The target was the endonuclease/exonuclease/phosphatase family protein from Companilactobacillus halodurans.

Target sequence: MSFGRLSKNLEELGYITFSNLTKTRENGVLIGVKSEDIEIKQVFNLCPSTDDMQPNFFGVQLKKDNESINIIGTRIRVDTKQYKTDAETNHDFKDRARQSVNLLHQLDLNKIEGKIIIVGDFNNGFYRENDKLSDYKNARRYFNYKMLKNMMNEKGFTAYTPKYGYSLENNLKYDHAFAKGLKVKQPRYDWTFTTPSSKKSTYEGKTVGYPDHAQLLLDIDF

Starting minibinder sequence: EEFFEVPSYAPNPNPPFTHKYPLEMADGTEVTYRITFESAELRTAPDGTKYYVVRGRETEIGRT

Predicted starting complex, target first:
Amino acid sequence: MSFGRLSKNLEELGYITFSNLTKTRENGVLIGVKSEDIEIKQVFNLCPSTDDMQPNFFGVQLKKDNESINIIGTRIRVDTKQYKTDAETNHDFKDRARQSVNLLHQLDLNKIEGKIIIVGDFNNGFYRENDKLSDYKNARRYFNYKMLKNMMNEKGFTAYTPKYGYSLENNLKYDHAFAKGLKVKQPRYDWTFTTPSSKKSTYEGKTVGYPDHAQLLLDIDF
Amino acid sequence: EEFFEVPSYAPNPNPPFTHKYPLEMADGTEVTYRITFESAELRTAPDGTKYYVVRGRETEIGRT
């Protein structure tokens, strides 16, 4: 499903939608806001994306009852090559780290301060000690949640990755929230959005819906 | 010390800047890097899209 089609469908449901994509694509950031009492104060073009192999960073400032929250959507790119050597894996890990460094730099350049929540697909999750060395497609699973969390913590963000469940196949968590200056409640992954009636892919030989990630659901107060 | 080039689609990459990050390598070793983004050169892709080629260096400054 292209972003143009998704944007139209959300607008039919009463959302106001925003993105910084330069072309129609399947991977990136789209922000939709549905509420009569929430004002969109500002849009942050942090990193527009021209294709699916590039990261996308995009944000909005929302205001309600004289309180503002900055919401930053993030998609980190990954190397999809299977069966990597350790050197290739380490190169991919460094590339993901560089993208996260750039994200934090763009927040500073755009003077995004106060209440901030960063959410998205970071493609940085847990290393699973039970992974077999002979299965190089697990190289994408040796990604650096500890690095990501430490980097965000050093900038004053708290991680709100759900304790239970997973957001991707094989019990992986790639979808996270990091927040500063605000309280996040009940972070959780929800798979009900990927019902058979919306399916676009398969996962472990079973049909899954579109998208192939869980939703990350959060409750926040302004 | 490693030199690198990466594309950036940020509207303002604004080098130079320096950052420090830890990384767990594929073998489980923890390494700390200092990364400096030194320059950015504006480029135009064949389809007319503007982007930057960002150049930098990365130095290991610690390990466990």
């Amino acid at each position: 499903m292209s972003f143009g089609r998704l944007s139209k469908n959300l607008e039919e449901l009463g959302y106001i939608t925003f993105s910084n994509l330069t072309k129609t694509r399947e991977n990136g950031v789209l922000i939709g806001v549905k509420s009569e009492d929430i004002e969109i104060k500002q849009v942050f073009n942090l990193c527009p994306s021209t294709d699916d192999m590039q990261p996308n960073f995009f944000g909005v400032q929302l205001k309600k009852d004289n309180e503002s929250i900055n919401i930053i959507g993030t998609r980190i790119r990954v190397d999809t090559k299977q069966y990597k050597t350790d050197a290739e894996t380490n190169h991919d890990f460094k590339d993901r780290a560089r993208q996260s460094v750039n994200l934090l730099h763009q927040l500073d350049l755009n003077k995004i301060e106060g209440k901030i929540i960063i959410v998205g697909d970071f493609n940085n999750g847990f290393y699973r000690e039970n992974d077999k060395l002979s299965d190089y497609k697990n190289a994408r699973r040796y990604f650096n949640y500890k690095m990501l969390k430490n980097m965000m913590n050093e900038k004053g963000f708290t991680a709100y990755t759900p304790k239970y469940g997973y957001s991707l196949e094989n019990n992986l968590k790639y979808d996270h929230a990091f927040a500063k200056g605000l309280k996040v409640k009940q972070p959780r992954y929800d798979w009900t959005f990927t019902t058979p009636s919306s399916k676009k892919s398969t996962y472990e030989g079973k049909t899954v819906g579109y998208p192939d990630h869980a939703q990350l659901l959060l409750d926040i107060d302004f | 010390e490693e030199f690198f080039e990466v594309p950036s689609y940020a509207p303002n990459p604004n080098p130079p800047f320096t950052h420090k990050y830890p990384l767990e390598m594929a073998d489980g070793t923890e390494v700390t890097y200092r990364i400096t983004f030194e320059s950015a050169e504006l480029r135009t892709a064949p389809d007319g899209t503007k982007y930057y080629v960002v150049r930098g260096r990365e130095t290991e400054i610690g390990r466990t």

All structures and outcomes described here were predicted by computation, and none was measured in an experiment.

The first variant made two swaps in the starting design, F4L and M25A. Binder F4, on strand 1, had rested against target R98, and M25, on strand 2, against target N90. The pair was predicted to be very harmful, and the starting design remained the current lead. The variant could not be placed reliably on the target. Both swaps shrank hydrophobic side chains, so lost packing was a plausible cause, though neither could be blamed alone.

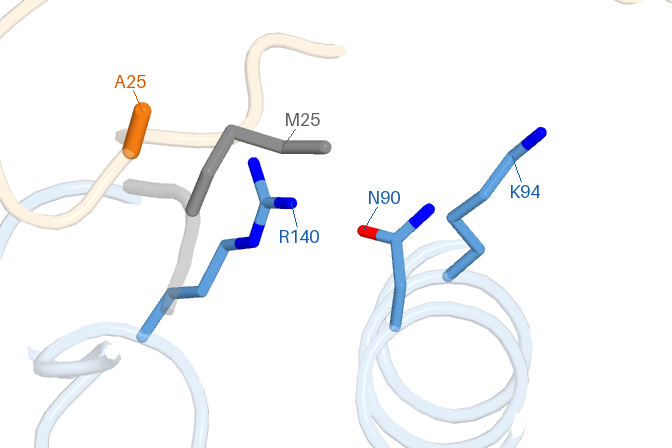
Binder swap M25A near target N90, K94 and R140, with the old side chain in gray, the new one in orange and target residues in blue. Throughout, dashed lines are the polar contacts of just the one model drawn; the text follows the consensus of the predictions, so the two can differ.

F37Q changed a phenylalanine on binder strand 3 that had packed against target V101. This swap was predicted to be harmful, and it left the binding geometry uncertain. A polar amide was probably a poor substitute for an aromatic ring beside the valine's methyl groups.

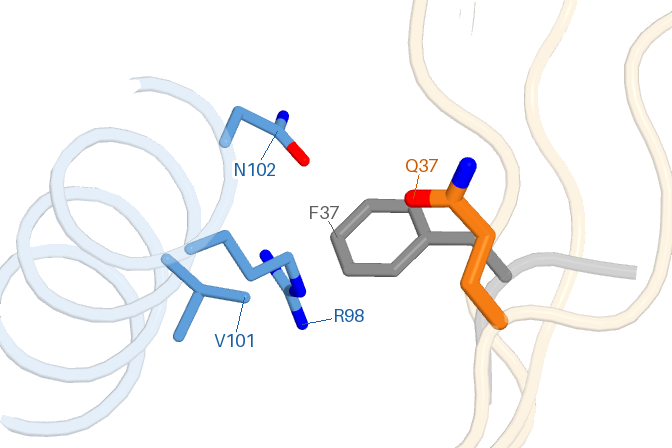
Binder swap F37Q beside target R98, V101 and N102.

Two binder loops changed together in Y9K and A26D. Y9 had lain against target P48 and T50, while A26 had touched target D86 and T89 and made a backbone hydrogen bond to N90. The prediction was that these swaps were strongly harmful, with no dependable model of the complex. An aspartate next to target D86 may have been repelled, and lysine lacked a flat ring to lay against proline, but the two effects could not be separated.

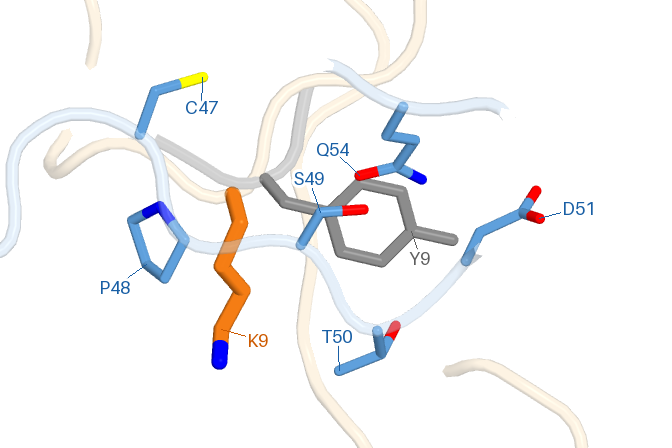
Binder swap Y9K with target residues including P48, T50 and D51.

E30Y replaced the glutamate on binder strand 3 that had formed a salt bridge with target K146. It was predicted to be harmful. The tyrosine found no lasting partner on the target, which suggested that a useful charge pair had been given up for nothing in return.

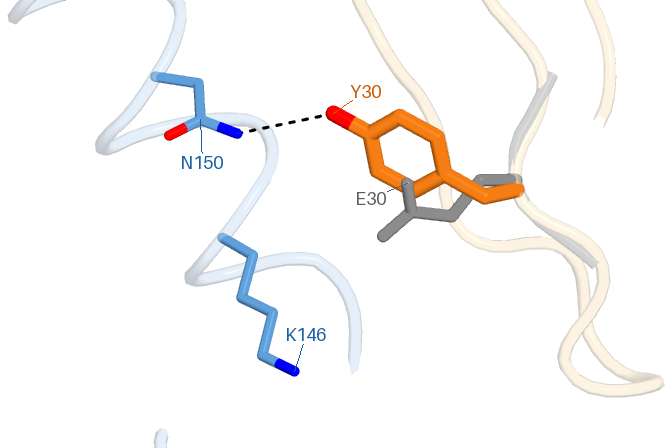
Binder swap E30Y near target K146 and N150.

On binder strand 4, T49L altered a threonine that had made no consistent contact with the target. Leucine here was predicted to be harmful, and the variant's position on the target became unclear. The contacts did not explain this result.

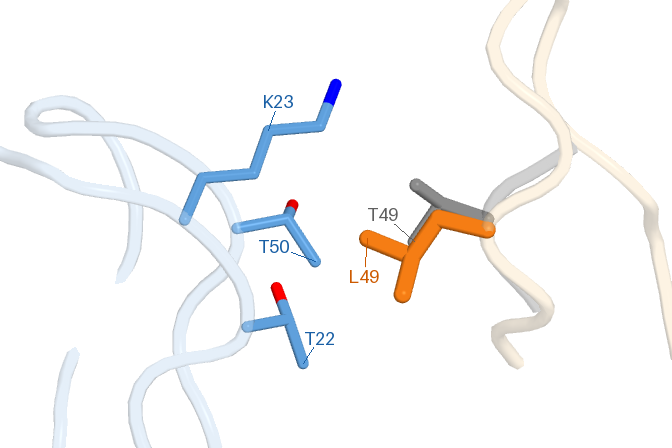
Binder swap T49L, overlaid on the earlier design's pose, near target T22, K23 and T50.

Y21W and E30W introduced two tryptophans. Binder Y21, on strand 2, had nestled against target A97 and M151, and E30 had paired with target K146. Together they were predicted to be very harmful, and no trustworthy arrangement emerged. The larger ring may have crowded the space that tyrosine occupied, while binder position 30 again lost its negative charge.

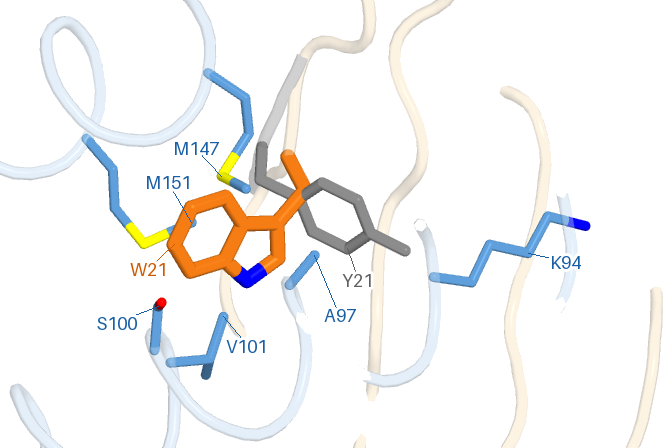
Binder swap Y21W, overlaid on the earlier design's pose, among target residues including A97, M147 and M151.

A10F enlarged a binder loop residue that had only grazed target L46, P48 and Q106. The swap was predicted to be harmless but no improvement, and it was not kept. The new ring packed against target C47, P55, F57 and N102, and binder P11 gained contact with target L46 and a backbone hydrogen bond to Q106. However, binder E2 lost its salt bridge to target R98, so gains and losses may have cancelled.

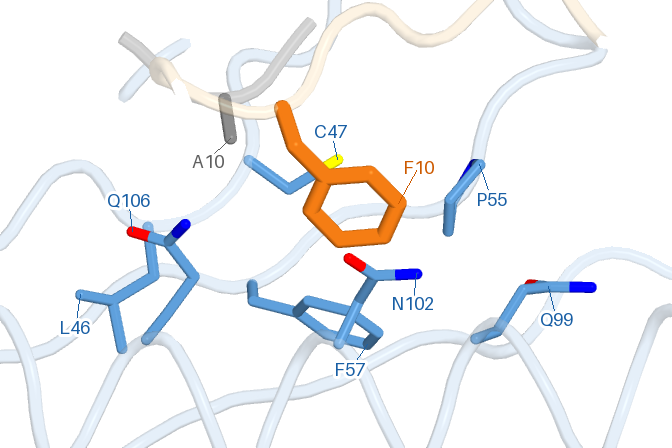
Binder swap A10F with target residues including C47, P55, F57 and N102.

Y9E put an acid in place of the binder tyrosine that had touched target P48 and T50. It was predicted to be neutral, leaving the starting design as the current lead. The glutamate lay against target N45 and L46, while binder P7 reached target C47 and binder F37 reached target H105. The loop apparently could do without this aromatic ring by finding other contacts.

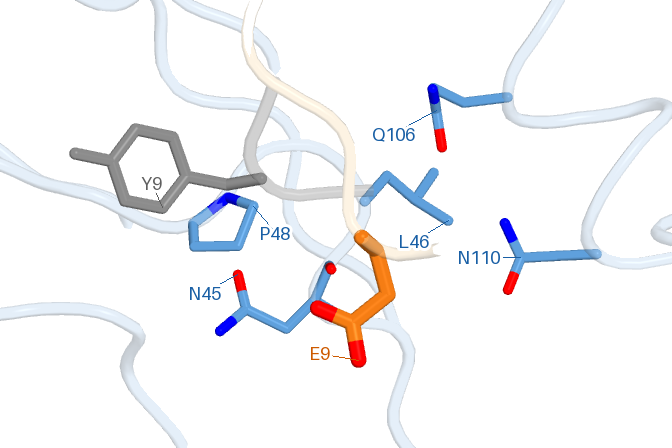
Binder swap Y9E, with the old binder overlaid on the new pose, near target N45, L46 and P48.

The next variant combined Y21I with E58K. Binder Y21 had contacted target A97 and M151, and E58, on strand 4, had formed a salt bridge with target R98. This combination was predicted to be severely harmful, and its contacts could not be assigned with confidence. Branched isoleucine may have fitted poorly where a flat ring had been, and lysine would have faced the positive charge of target R98. Either could have contributed.

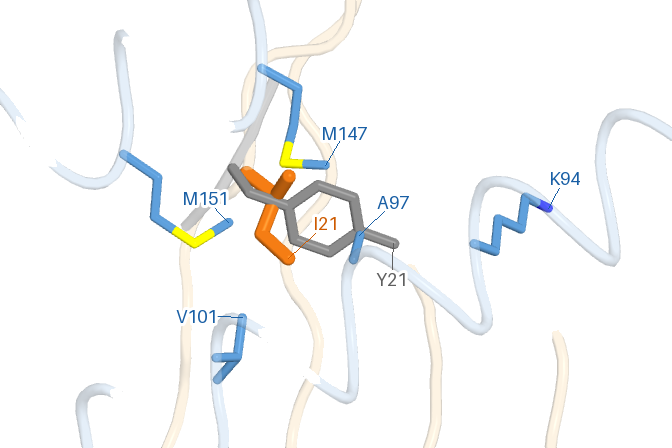
Binder swap Y21I, overlaid on the earlier design's pose, near target A97, M147 and M151.

F37H exchanged the binder ring that sat on target V101 for a smaller, more polar one. Histidine was predicted to be harmful, and no reliable placement was found. Taken with F37Q, this suggested that the position needed a sizeable hydrophobic surface and that aromatic character alone was not enough.

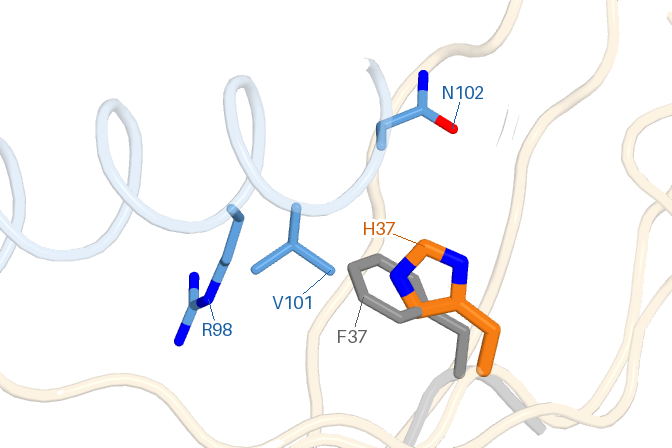
Binder swap F37H beside target R98, V101 and N102.

Y21N and M25F both fell on binder strand 2, where Y21 had met target A97 and M151 and M25 had met target N90. The variant was predicted to be highly harmful, with an unresolved binding geometry. Small, polar asparagine probably covered the nonpolar patch poorly, and rigid phenylalanine may not have fitted where methionine could bend. Each change to binder Y21 had come with a second swap, so its importance remained an inference.

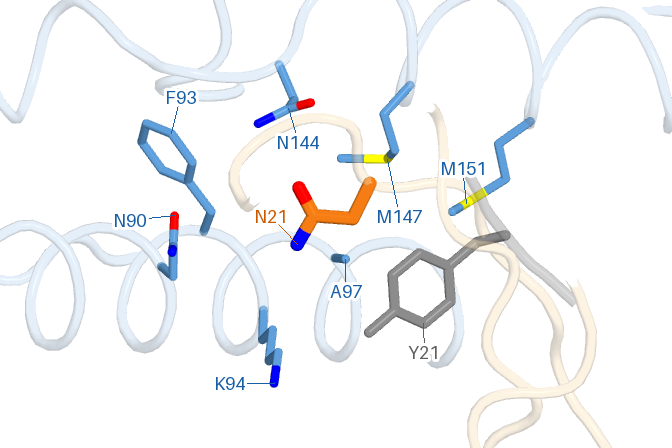
Binder swap Y21N, overlaid on the earlier design's pose, with target residues including F93, A97, M147 and M151.

P22T and T49V changed two binder residues with little hold on the target. P22, on strand 2, had brushed target M147, and T49 had lacked a stable contact. The pair was predicted to be helpful, and this variant became the current lead. T22 still only brushed target M147, and V49 still had no regular partner, but elsewhere binder P7, A10 and F37 gained packing against target Q54, L109 and H105, respectively.

The benefit was probably indirect. Proline lacks the backbone NH used in strand pairing, whereas threonine and valine branch at the beta carbon and suit strands well. That would also fit the earlier result for T49L, which removed such branching. Still, neither swap was tested alone.

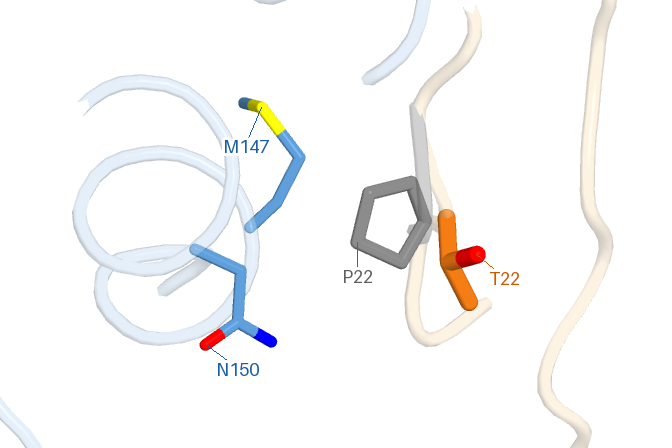
Binder swap P22T near target M147 and N150.

H19Y and F37W were then made in the new lead. Binder H19, on strand 2, had touched target V101, and F37 by now covered target V101, N102 and H105. These swaps were predicted to be harmful and were dropped. Y19 packed against target V101, L104, H105 and K155 and hydrogen bonded to D108 and the H105 backbone, and binder Y21 also reached target V101. Yet W37 kept only target N102, and binder P7 and Y51 lost target Q54 and T50, respectively. Two enlarged rings may have competed for the same stretch of helix.

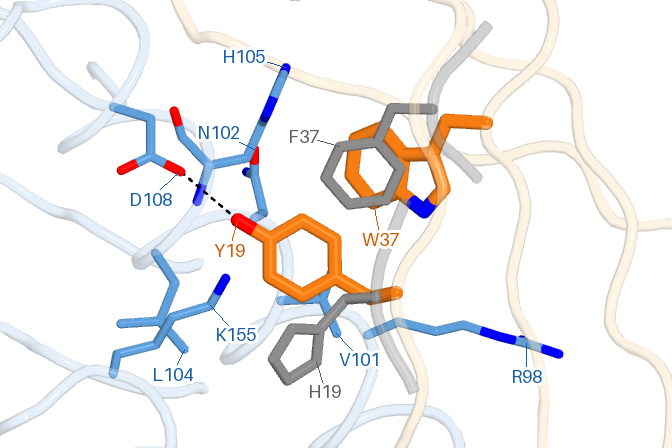
Binder swaps H19Y and F37W with target residues including V101, N102, H105 and D108.

Another variant paired F37W with E58L, changing the binder ring over target V101, N102 and H105 and the glutamate bridged to target R98. The predicted effect was harmless, without a gain, so the current lead stood. W37 now lay on target R98 and V101, and L58 on target K94. Binder V6 moved from target N102 to R98, binder Y9 replaced P7 against target Q54, and binder P13 gained a backbone hydrogen bond to target H105. Binder E2 lost its bridge to target R98. Packing along the arginine and lysine side chains may have offset the missing charge pairs.

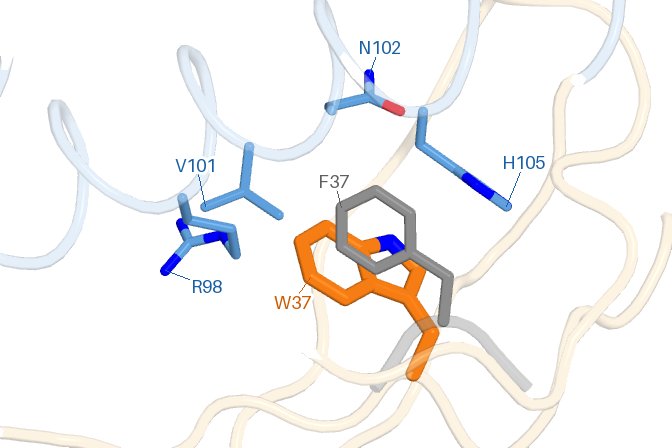
Binder swap F37W beside target R98, V101, N102 and H105.

V54I added one carbon to a residue on binder strand 4 that had no persistent target contact. It was predicted to be helpful, and it joined P22T and T49V in the current lead. The isoleucine just reached target H105, Q106 and L109. It may have filled a little space at the edge of the interface while preserving the branching that suits a strand, though such light contact was only a partial explanation.

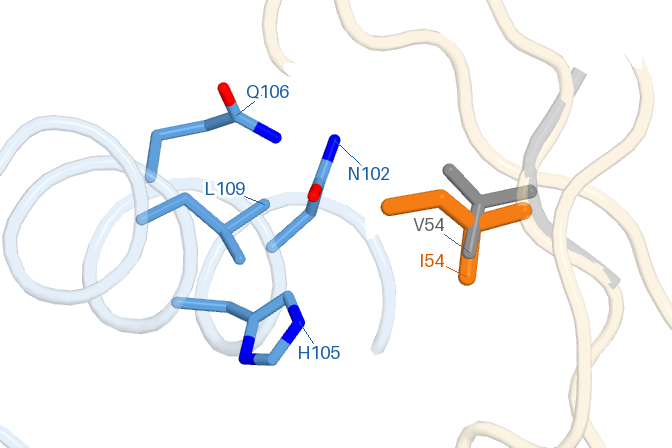
Binder swap V54I near target N102, H105, Q106 and L109.

F4L and Y51I replaced two binder aromatics with aliphatic side chains. F4 had leaned on target R98, and Y51, on strand 4, on target P48. The swaps were predicted to be harmful and were not retained. L4 still touched target R98, but I51 held no contact and the binder shifted. Binder Y9 gained packing and a hydrogen bond with target Q54, and A10 met target Q106, while binder V6 lost target N102 and P7 lost target C47 and P48. Binder Y51 may have helped seat this side of the interface, although F4L could also have mattered.

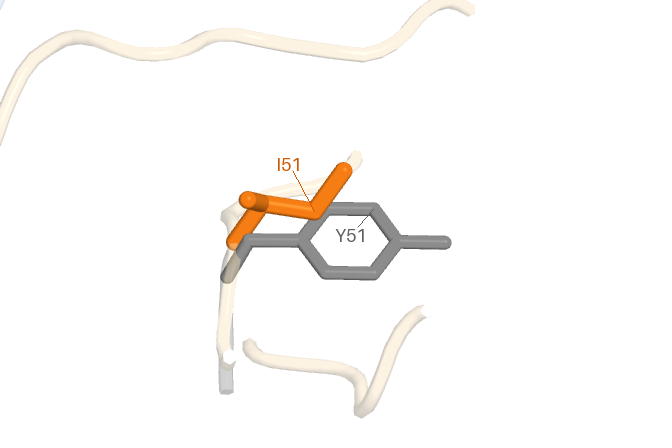
Binder swap Y51I, with the old binder overlaid on the new pose and no target residue close enough to be drawn.

D47Q, in a binder loop, and V49W, on strand 4, changed two residues that had not steadily engaged the target. They were predicted to be harmful, and the current lead was unchanged. Q47 hydrogen bonded to the backbone of target T50, and W49 packed against target P48, S49 and T50. These added contacts did not account for the decline. Losing beta branching at binder position 49, as in T49L, was one possible cause.

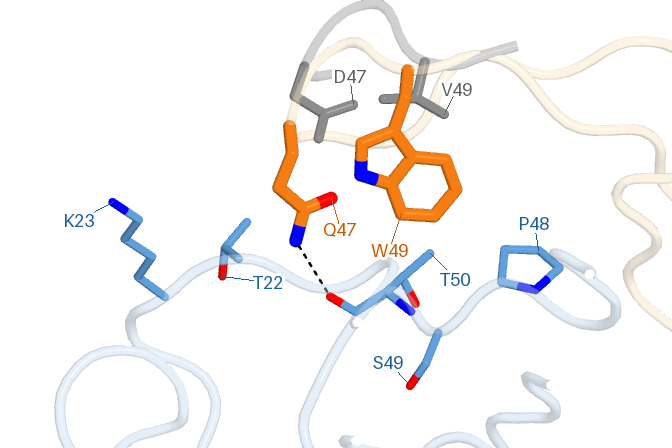
Binder swaps D47Q and V49W near target T22, K23, P48, S49 and T50.

The best design overall carried P22T, T49V and V54I, which together were predicted to be very helpful relative to the start.

Final sequence: EEFFEVPSYAPNPNPPFTHKYTLEMADGTEVTYRITFESAELRTAPDGVKYYVIRGRETEIGRT

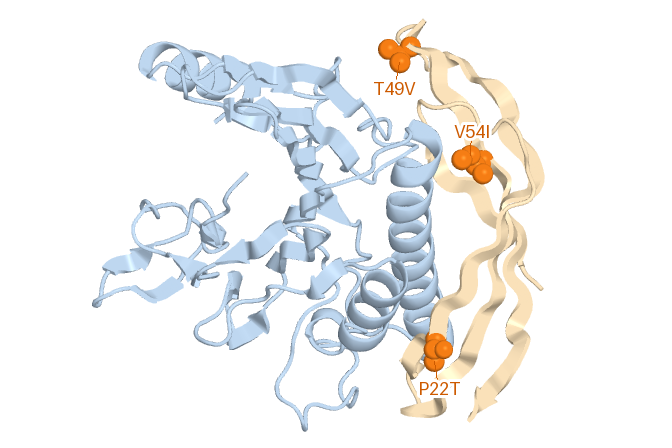
The whole final complex, with the target in pale blue, the binder in pale orange and the side chains changed by P22T, T49V and V54I as orange spheres.

For this target, the predictions favored a binder that laid hydrophobic and aromatic side chains across the target's helices. Binder Y21 covered target A97, M147 and M151, binder L23 met target F93 and K94, and binder F17, H19, I35 and F37 gathered around target V101 and H105. Position 37 favored a large nonpolar ring, and position 21 did best as tyrosine in the combinations tried. Binder acids E2, E30 and E58 paired with the target's basic K94, R98 and K146, with the clearest support for E30 opposite K146. Backbone hydrogen bonds tied binder E24 and A26 to target N144 and N90, and binder P7, Y9 and Y51 lined the target loop around P48, where position 9 also accepted glutamate.

The predictions further favored modest beta-branched residues at binder positions 22, 49 and 54, although these hardly touched the target. They disfavored polar residues at 37, loss of the acid at 30, and variants that enlarged 19 and 37 together or placed like charges opposite target D86 or R98. Extra contacts from bulky side chains brought no predicted gain, and the improvements came from small swaps suited to the binder's own strands.